The starting design was a 74-residue minibinder that laid its second and third helices against a largely helical face of deoxynucleoside kinase from Iridoviridae. Every structure and outcome here is an in silico prediction, not a measurement.

Target sequence: MPQIYSVDGNIGAGKSTILSELKKRGYFVFEEDLICWGNLLDAFYENPSRWMFTFQVKILYSMVKQFEKVKNSKHDIVFIERSPKASCVFINVGKLNGFLNEDEMSTLKEIFSCLEWNQDFTYFVDTDTNLCVERIAKRKRECEKDISIEYLNQLDSEYKNIYNSENSLNIDGKLTPSEIVDEIVKDISNKKMIEKNLSI

Starting binder: MITDDMTDEEKFEVLKEKAAELPEKFPDSKKKAIRYLLNRLEKEIDDTKDLELDREIIGFYADVLTKLLEKKRS

Predicted starting complex, target first:
């Protein structure tokens, strides 16, 4: 069973470039499959109240499928894009905006509780929401053209609520991908050194 | 029993049969979630043509329902 590290961050935070840099450094990476969600992602951004619940069900299920691949990995360490905890962020913000009712919330929480896995540690890429807006605009996805800064701020606030413990590290999202990965690799090396000293 | 060679409609009928009499040992929250998902899946089937989505929605709802219906080993 590998050690599972997530690379998390807001929409537009720069996760894809960091994961690409980790691959270049020789790390094994499982990328989020949401890029290939097609019409459902488009439907969600056009009518969040209609599609938020269905979209969250699909996200939670995709994490079950992702874990089946991760648990069979021969690598000591794997990186994943977005953690199971990140689903709580989108679910909570969906409730705040009225996109989810109480029955939908309780149903999603029950599905989440049936997940058999969680990450061991999270590297949270803390990118200012104004920069997130700029990065979203540069990639020119039609479905993202109407994402509001208010929505991004709500997501950012919820990410900071869940990633304020000993099981996460915030990394400045203004750093280059190479600098961010340098910090990740250094932190992992320190953890391995501490574990070796305790086992003795 | 749900298998990979079943159509989505066949899977849905099996799930409805399993949900008709949920085990007493299931927590009330789990029973409520299963019933809600079945009702929601039925609505999604009726509504898919308006959004031009493919039929994959039935598939992932059925898979989630199957996971919730699994009897955990004691």
């Amino acid at each position: 069973m590998p050690q599972i590290y997530s690379v998390d961050g807001n929409i537009g935070a720069g996760k894809s470039t960091i994961l690409s840099e980790l691959k270049k450094r020789g790390y094994f990476v499982f990328e989020e499959d949401l890029i290939c969600w097609g019409n459902l992602l488009d439907a969600f951004y056009e009518n969040p109240s209609r599609w938020m619940f269905t979209f969250q069900v699909k996200i939670l299920y995709s994490m079950v499928k992702q874990f089946e691949k991760v648990k069979n990995s021969k690598h000591d360490i794997v990186f994943i894009e977005r953690s199971p905890k990140a689903s709580c962020v989108f679910i909570n913000v969906g409730k705040l905006n009225g996109f989810l009712n109480e029955d939908e919330m309780s149903t999603l929480k029950e599905i989440f509780s049936c997940l058999e896995w969680n990450q061991d540690f999270t590297y949270f890429v803390d990118t200012d929401t104004n920069l997130c807006v700029e990065r979203i605009a540069k990639r020119k996805r039609e479905c993202e053209k109407d994402i509001s800064i208010e929505y991004l701020n709500q997501l950012d606030s919820e990410y900071k609520n869940i990633y304020n413990s000993e099981n996460s590290l915030n990394i400045d999202g203004k750093l280059t991908p190479s600098e961010i990965v340098d910090e990740i690799v250094k932190d992992i090396s320190n953890k391995k050194m501490i574990e070796k000293n305790l086992s003795i | 029993m749900i298998t990979d060679d079943m159509t989505d409609e066949e899977k849905f009928e099996v799930l409805k049969e399993k949900a008709a009499e949920l085990p007493e040992k299931f927590p009330d929250s789990k029973k409520k979630a299963i019933r809600y998902l079945l009702n929601r899946l039925e609505k999604e089937i009726d509504d898919t043509k308006d959004l031009e989505l493919d039929r994959e929605i039935i598939g992932f709802y059925a898979d989630v329902l199957t996971k919730l219906l699994e009897k955990k080993r004691s």

The binder's L37, I57, F60 and V64 covered a mostly nonpolar patch including target F53, V57, Y61 and I111. Around it, charged binder residues paired with target R50, K58 and E104.

The first variant was D63S. Binder D63, on helix 3, had rested against target Y61 and hydrogen-bonded to it. The predicted verdict was a badly impaired binder. It had no reliable placement, perhaps because serine was too small to cover the ring.

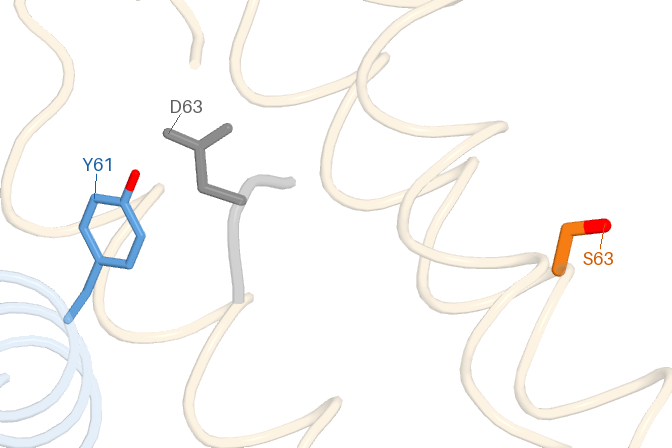
D63S overlaid on the earlier pose beside target Y61, with the old side chain gray, the new orange and target residues blue. These views use one predicted model apiece and draw its polar contacts as dashes; the discussion ignores those that don't recur across predictions.

D47S replaced a helix 2 aspartate that formed a salt bridge with target R50. Against the current lead, still the starting design, it was predicted to be far worse. Serine held no lasting contact, the binder shifted, and its E56 lost target K58. The charge pair probably helped position the binder.

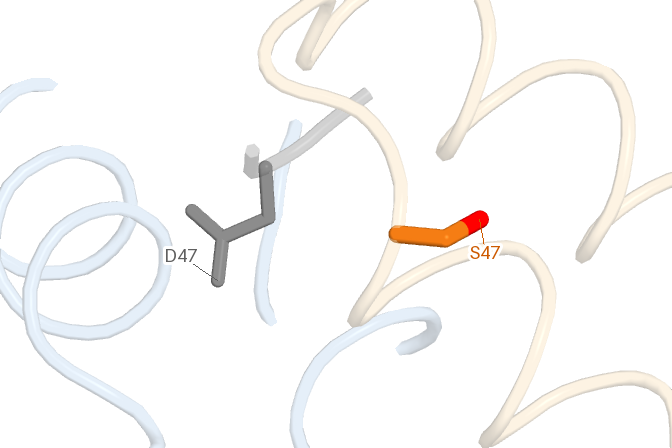
D47S, with the old binder overlaid on the new pose and no target residue near enough to draw.

K67R changed a helix 3 lysine with no persistent target contact. The modelled interface bound far worse. No dependable pose emerged, and the contacts did not explain why.

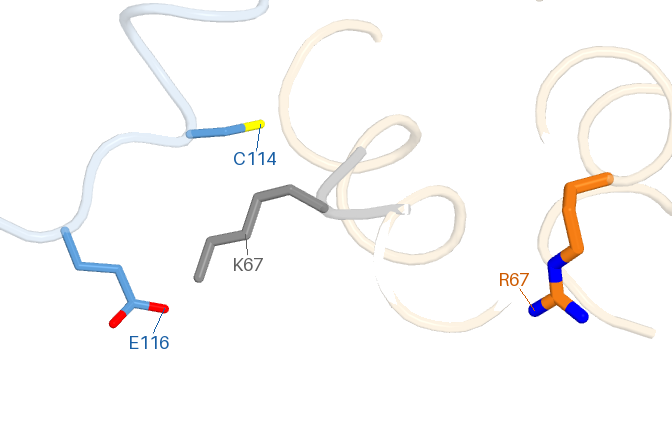
K67R overlaid on the earlier pose, near target C114 and E116.

L53Q altered a binder loop leucine nestled against target N39, L40 and W51. Introducing it sharply decreased predicted affinity. The binder found no convincing position, suggesting that a polar amide suited this greasy spot poorly.

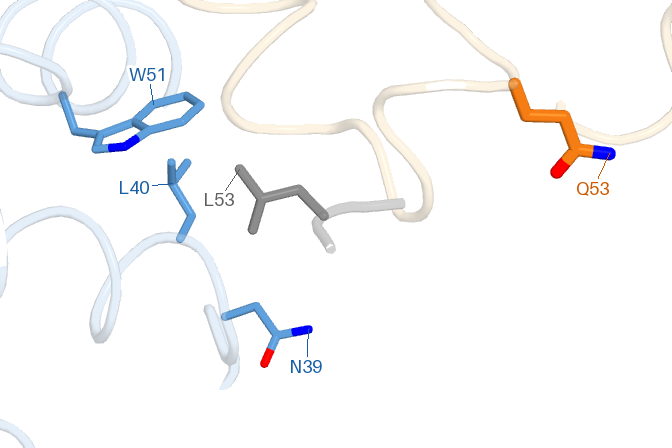
L53Q overlaid on the earlier pose, with target N39, L40 and W51.

Next was L68Y, where the helix 3 leucine had touched target I111 and C114. The prediction was that it would greatly lower binding. Its placement was uncertain; a rigid ring may have been too bulky here.

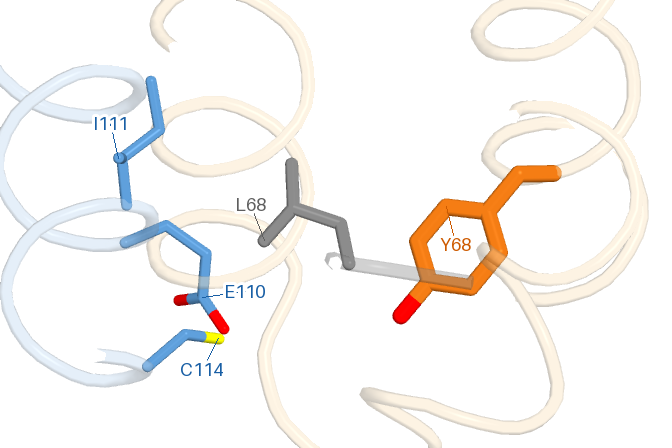
L68Y overlaid on the earlier pose, with target E110, I111 and C114.

L37K replaced a helix 2 leucine lying against target F53, T107 and I111. The computed verdict was severe impairment. No pose could be trusted, plausibly because burying a charge among nonpolar groups is costly.

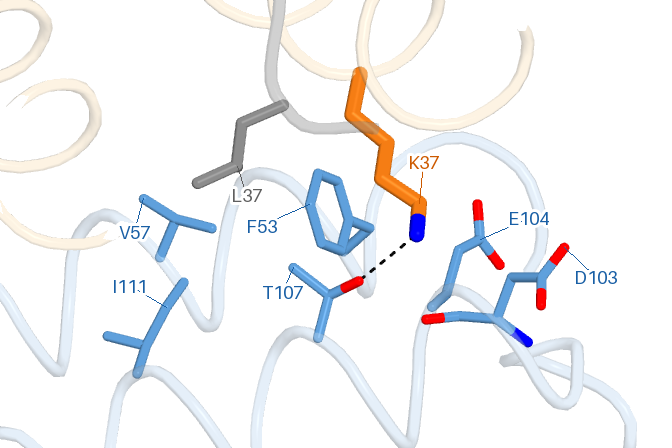
L37K among target F53, V57, T107 and I111.

D63V returned to the aspartate hydrogen-bonded to target Y61. Compared with the current lead, it was predicted to bind better, and took its place. Valine gave up the hydrogen bond but touched both Y61 and V64 of the target. Nonpolar coverage, which serine could not supply, apparently outweighed that bond.

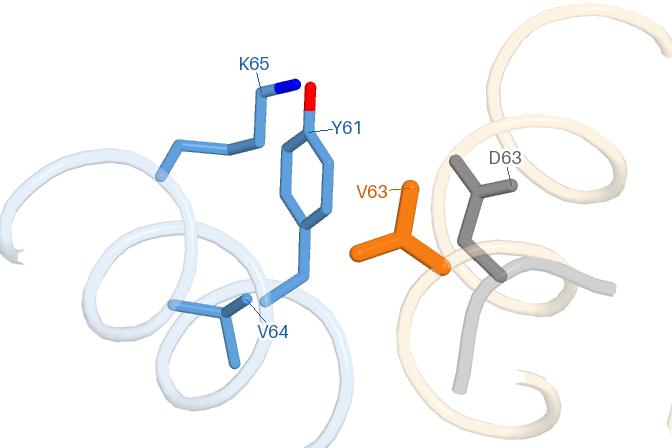
D63V beside target Y61, V64 and K65.

Then came R40K+E44M+K67R. In the current lead, binder R40 lay against target F53 and paired with E104, binder E44 engaged R50 and T54, and binder K67 now paired with E116. The interface was predicted to bind far worse, and the variant was dropped. With no reliable pose, blame could not be divided, although E44M removed a charge and K67R had fared poorly alone.

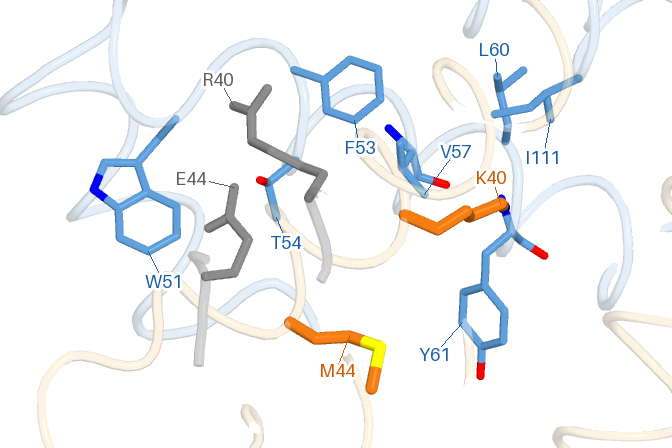
R40K and E44M overlaid on the earlier pose, with target residues including W51, F53 and T54.

L68M revisited the binder leucine, which now touched target E110 and I111. Introducing it increased predicted affinity, making this the current lead. Methionine reached target I111, C114 and L115, while binder L53 regained a contact with W51 that had lapsed with D63V. A flexible nonpolar chain probably fitted where tyrosine's ring could not.

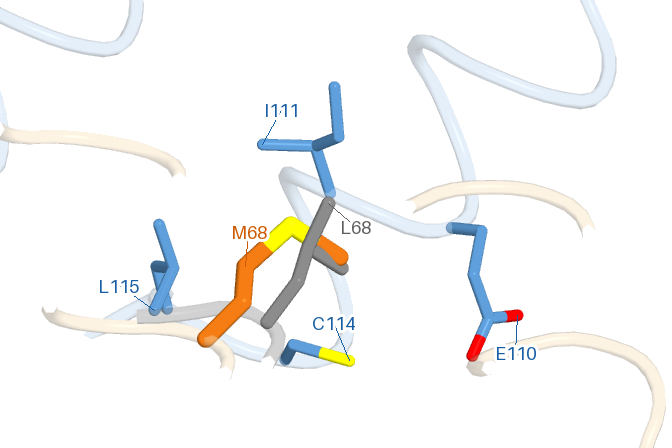
L68M with target E110, I111, C114 and L115.

V63N replaced the binder valine resting on target Y61. It was expected to lower binding steeply. Asparagine kept no stable contact, and the binder moved. As with serine, a neutral polar group seemed a poor partner for this ring.

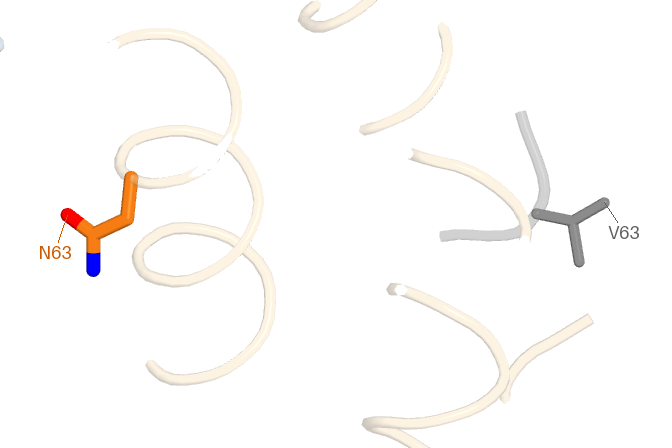
V63N, with the old binder overlaid on the new pose and no target residue within drawing range.

F60Y added a hydroxyl to the helix 3 phenylalanine surrounded by target L40, T54, V57, K58 and Y61. The predicted verdict was a much weaker binder. It lacked a credible pose; in this version of the binder, the hydroxyl may have been hard to accommodate.

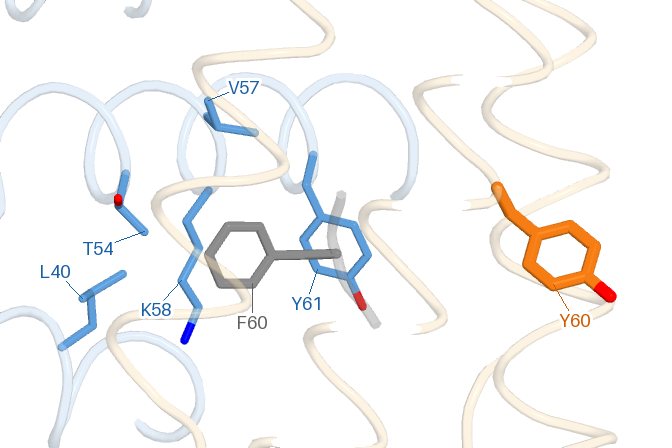
F60Y overlaid on the earlier pose, with target L40, T54, V57, K58 and Y61.

E44S removed the helix 2 glutamate that paired with target R50 and hydrogen-bonded to T54. Against the current lead, the prediction was far worse. Serine held no contact, the pose moved, and binder L53, I57 and F60 each lost a contact. As with D47S, an acid facing R50 appeared to steady the whole interface.

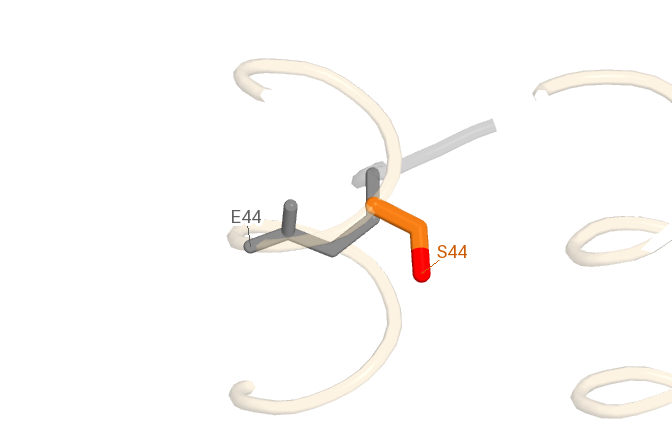
E44S, with the old binder overlaid on the new pose and no target residue close enough to show.

The next variant was K30Q+G59N+F60Y. Binder K30, on helix 2, had touched target C114, G59 had no regular partner, and F60 sat between target L40 and Y61. The modelled interface bound better, and this became the current lead. Q30 kept C114 and gained a backbone hydrogen bond with target E110, N59 grazed target Y61, and Y60 retained only K58 and Y61. Since F60Y alone had been harmful, its effect seemingly depended on its companions, but no single mutation could be credited.

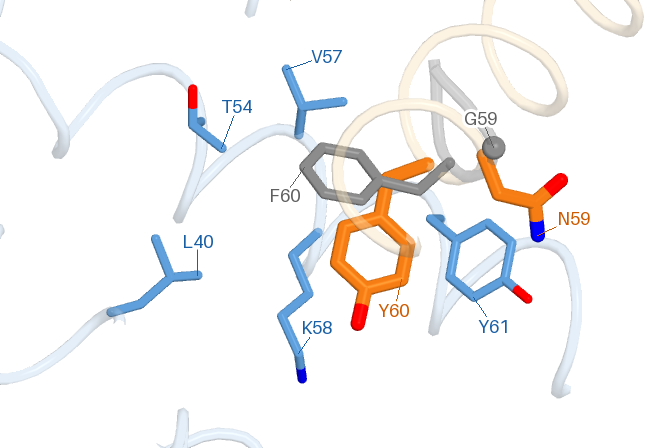
F60Y and G59N with target L40, T54, V57, K58 and Y61.

Y36T+E44Y+V64W followed. Binder Y36 had covered target F53, D103, E104 and T107, binder E44 had paired with R50, and binder V64 had touched target Y61 and I111. Introducing these mutations greatly decreased predicted affinity, so none was kept. Tryptophan spread widely, reaching target L60, C114 and L115, but T36 lost F53 and D103, and Y44 traded the salt bridge for W51 and T54. Those losses may have outweighed the extra packing, though no mutation was tested alone.

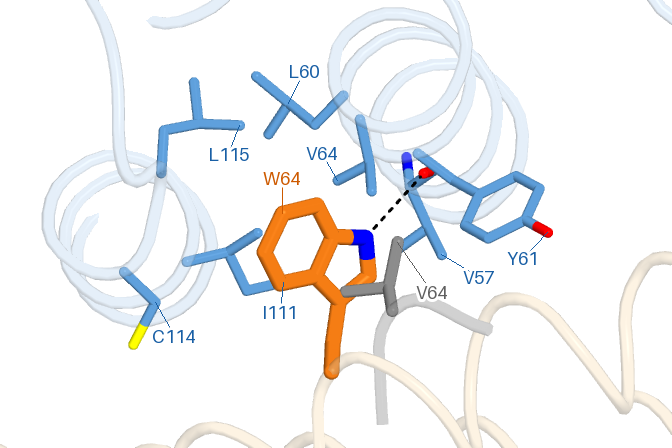
V64W among target residues including L60, Y61, I111 and L115.

I57M changed a helix 3 isoleucine contacting target L40 and T54. It was predicted to leave binding roughly intact, and the current lead stayed. Methionine kept both contacts and added W51, suggesting that either nonpolar side chain served.

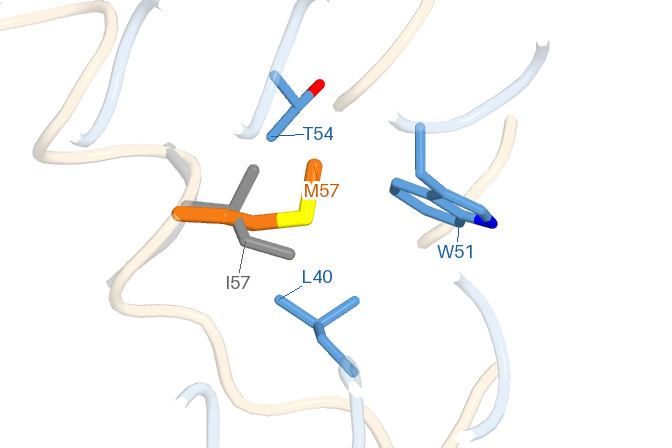
I57M with target L40, W51 and T54.

R73A removed an arginine in the binder's tail that paired with target E110. The computed verdict was an about equivalent binder, and the mutation was not adopted. Alanine made no lasting contact, so this peripheral salt bridge probably contributed little.

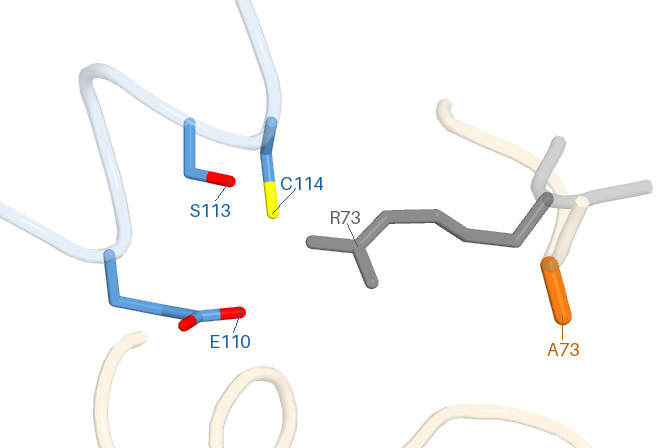
R73A near target E110, S113 and C114.

The best design overall carried K30Q+G59N+F60Y+D63V+L68M. It had a confidently modelled interface and was predicted to bind far better than the start.

Final binder: MITDDMTDEEKFEVLKEKAAELPEKFPDSQKKAIRYLLNRLEKEIDDTKDLELDREIINYYAVVLTKMLEKKRS

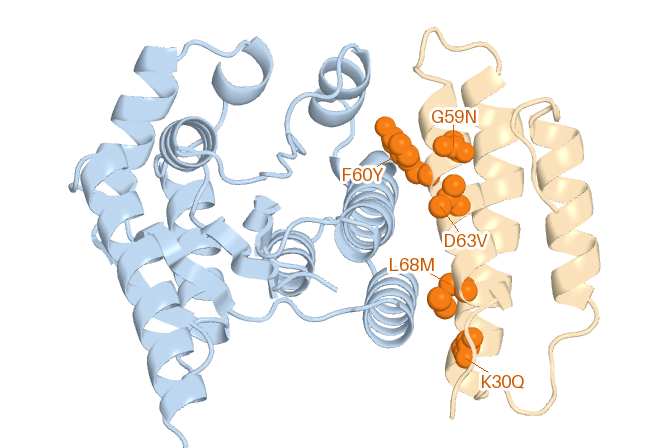
The final complex, with the target pale blue, the binder pale orange and side chains differing from the start as orange spheres.

For this target, the predictions favored a nonpolar core with well-placed charges at its edge. That meant binder L37 against target F53 and I111, binder L53 against L40 and W51, valine at binder position 63 against target Y61, and methionine at 68 along target I111, C114 and L115. They also favored keeping binder E44 and D47 facing target R50.

Binder position 57 accepted isoleucine or methionine, and R73 seemed dispensable. Tyrosine at 60 was favored only alongside Q30 and N59. The changes to avoid, by these predictions, were lysine at 37, glutamine at 53, serine or asparagine at 63, tyrosine at 68, arginine at 67, and removal of either acid beside target R50.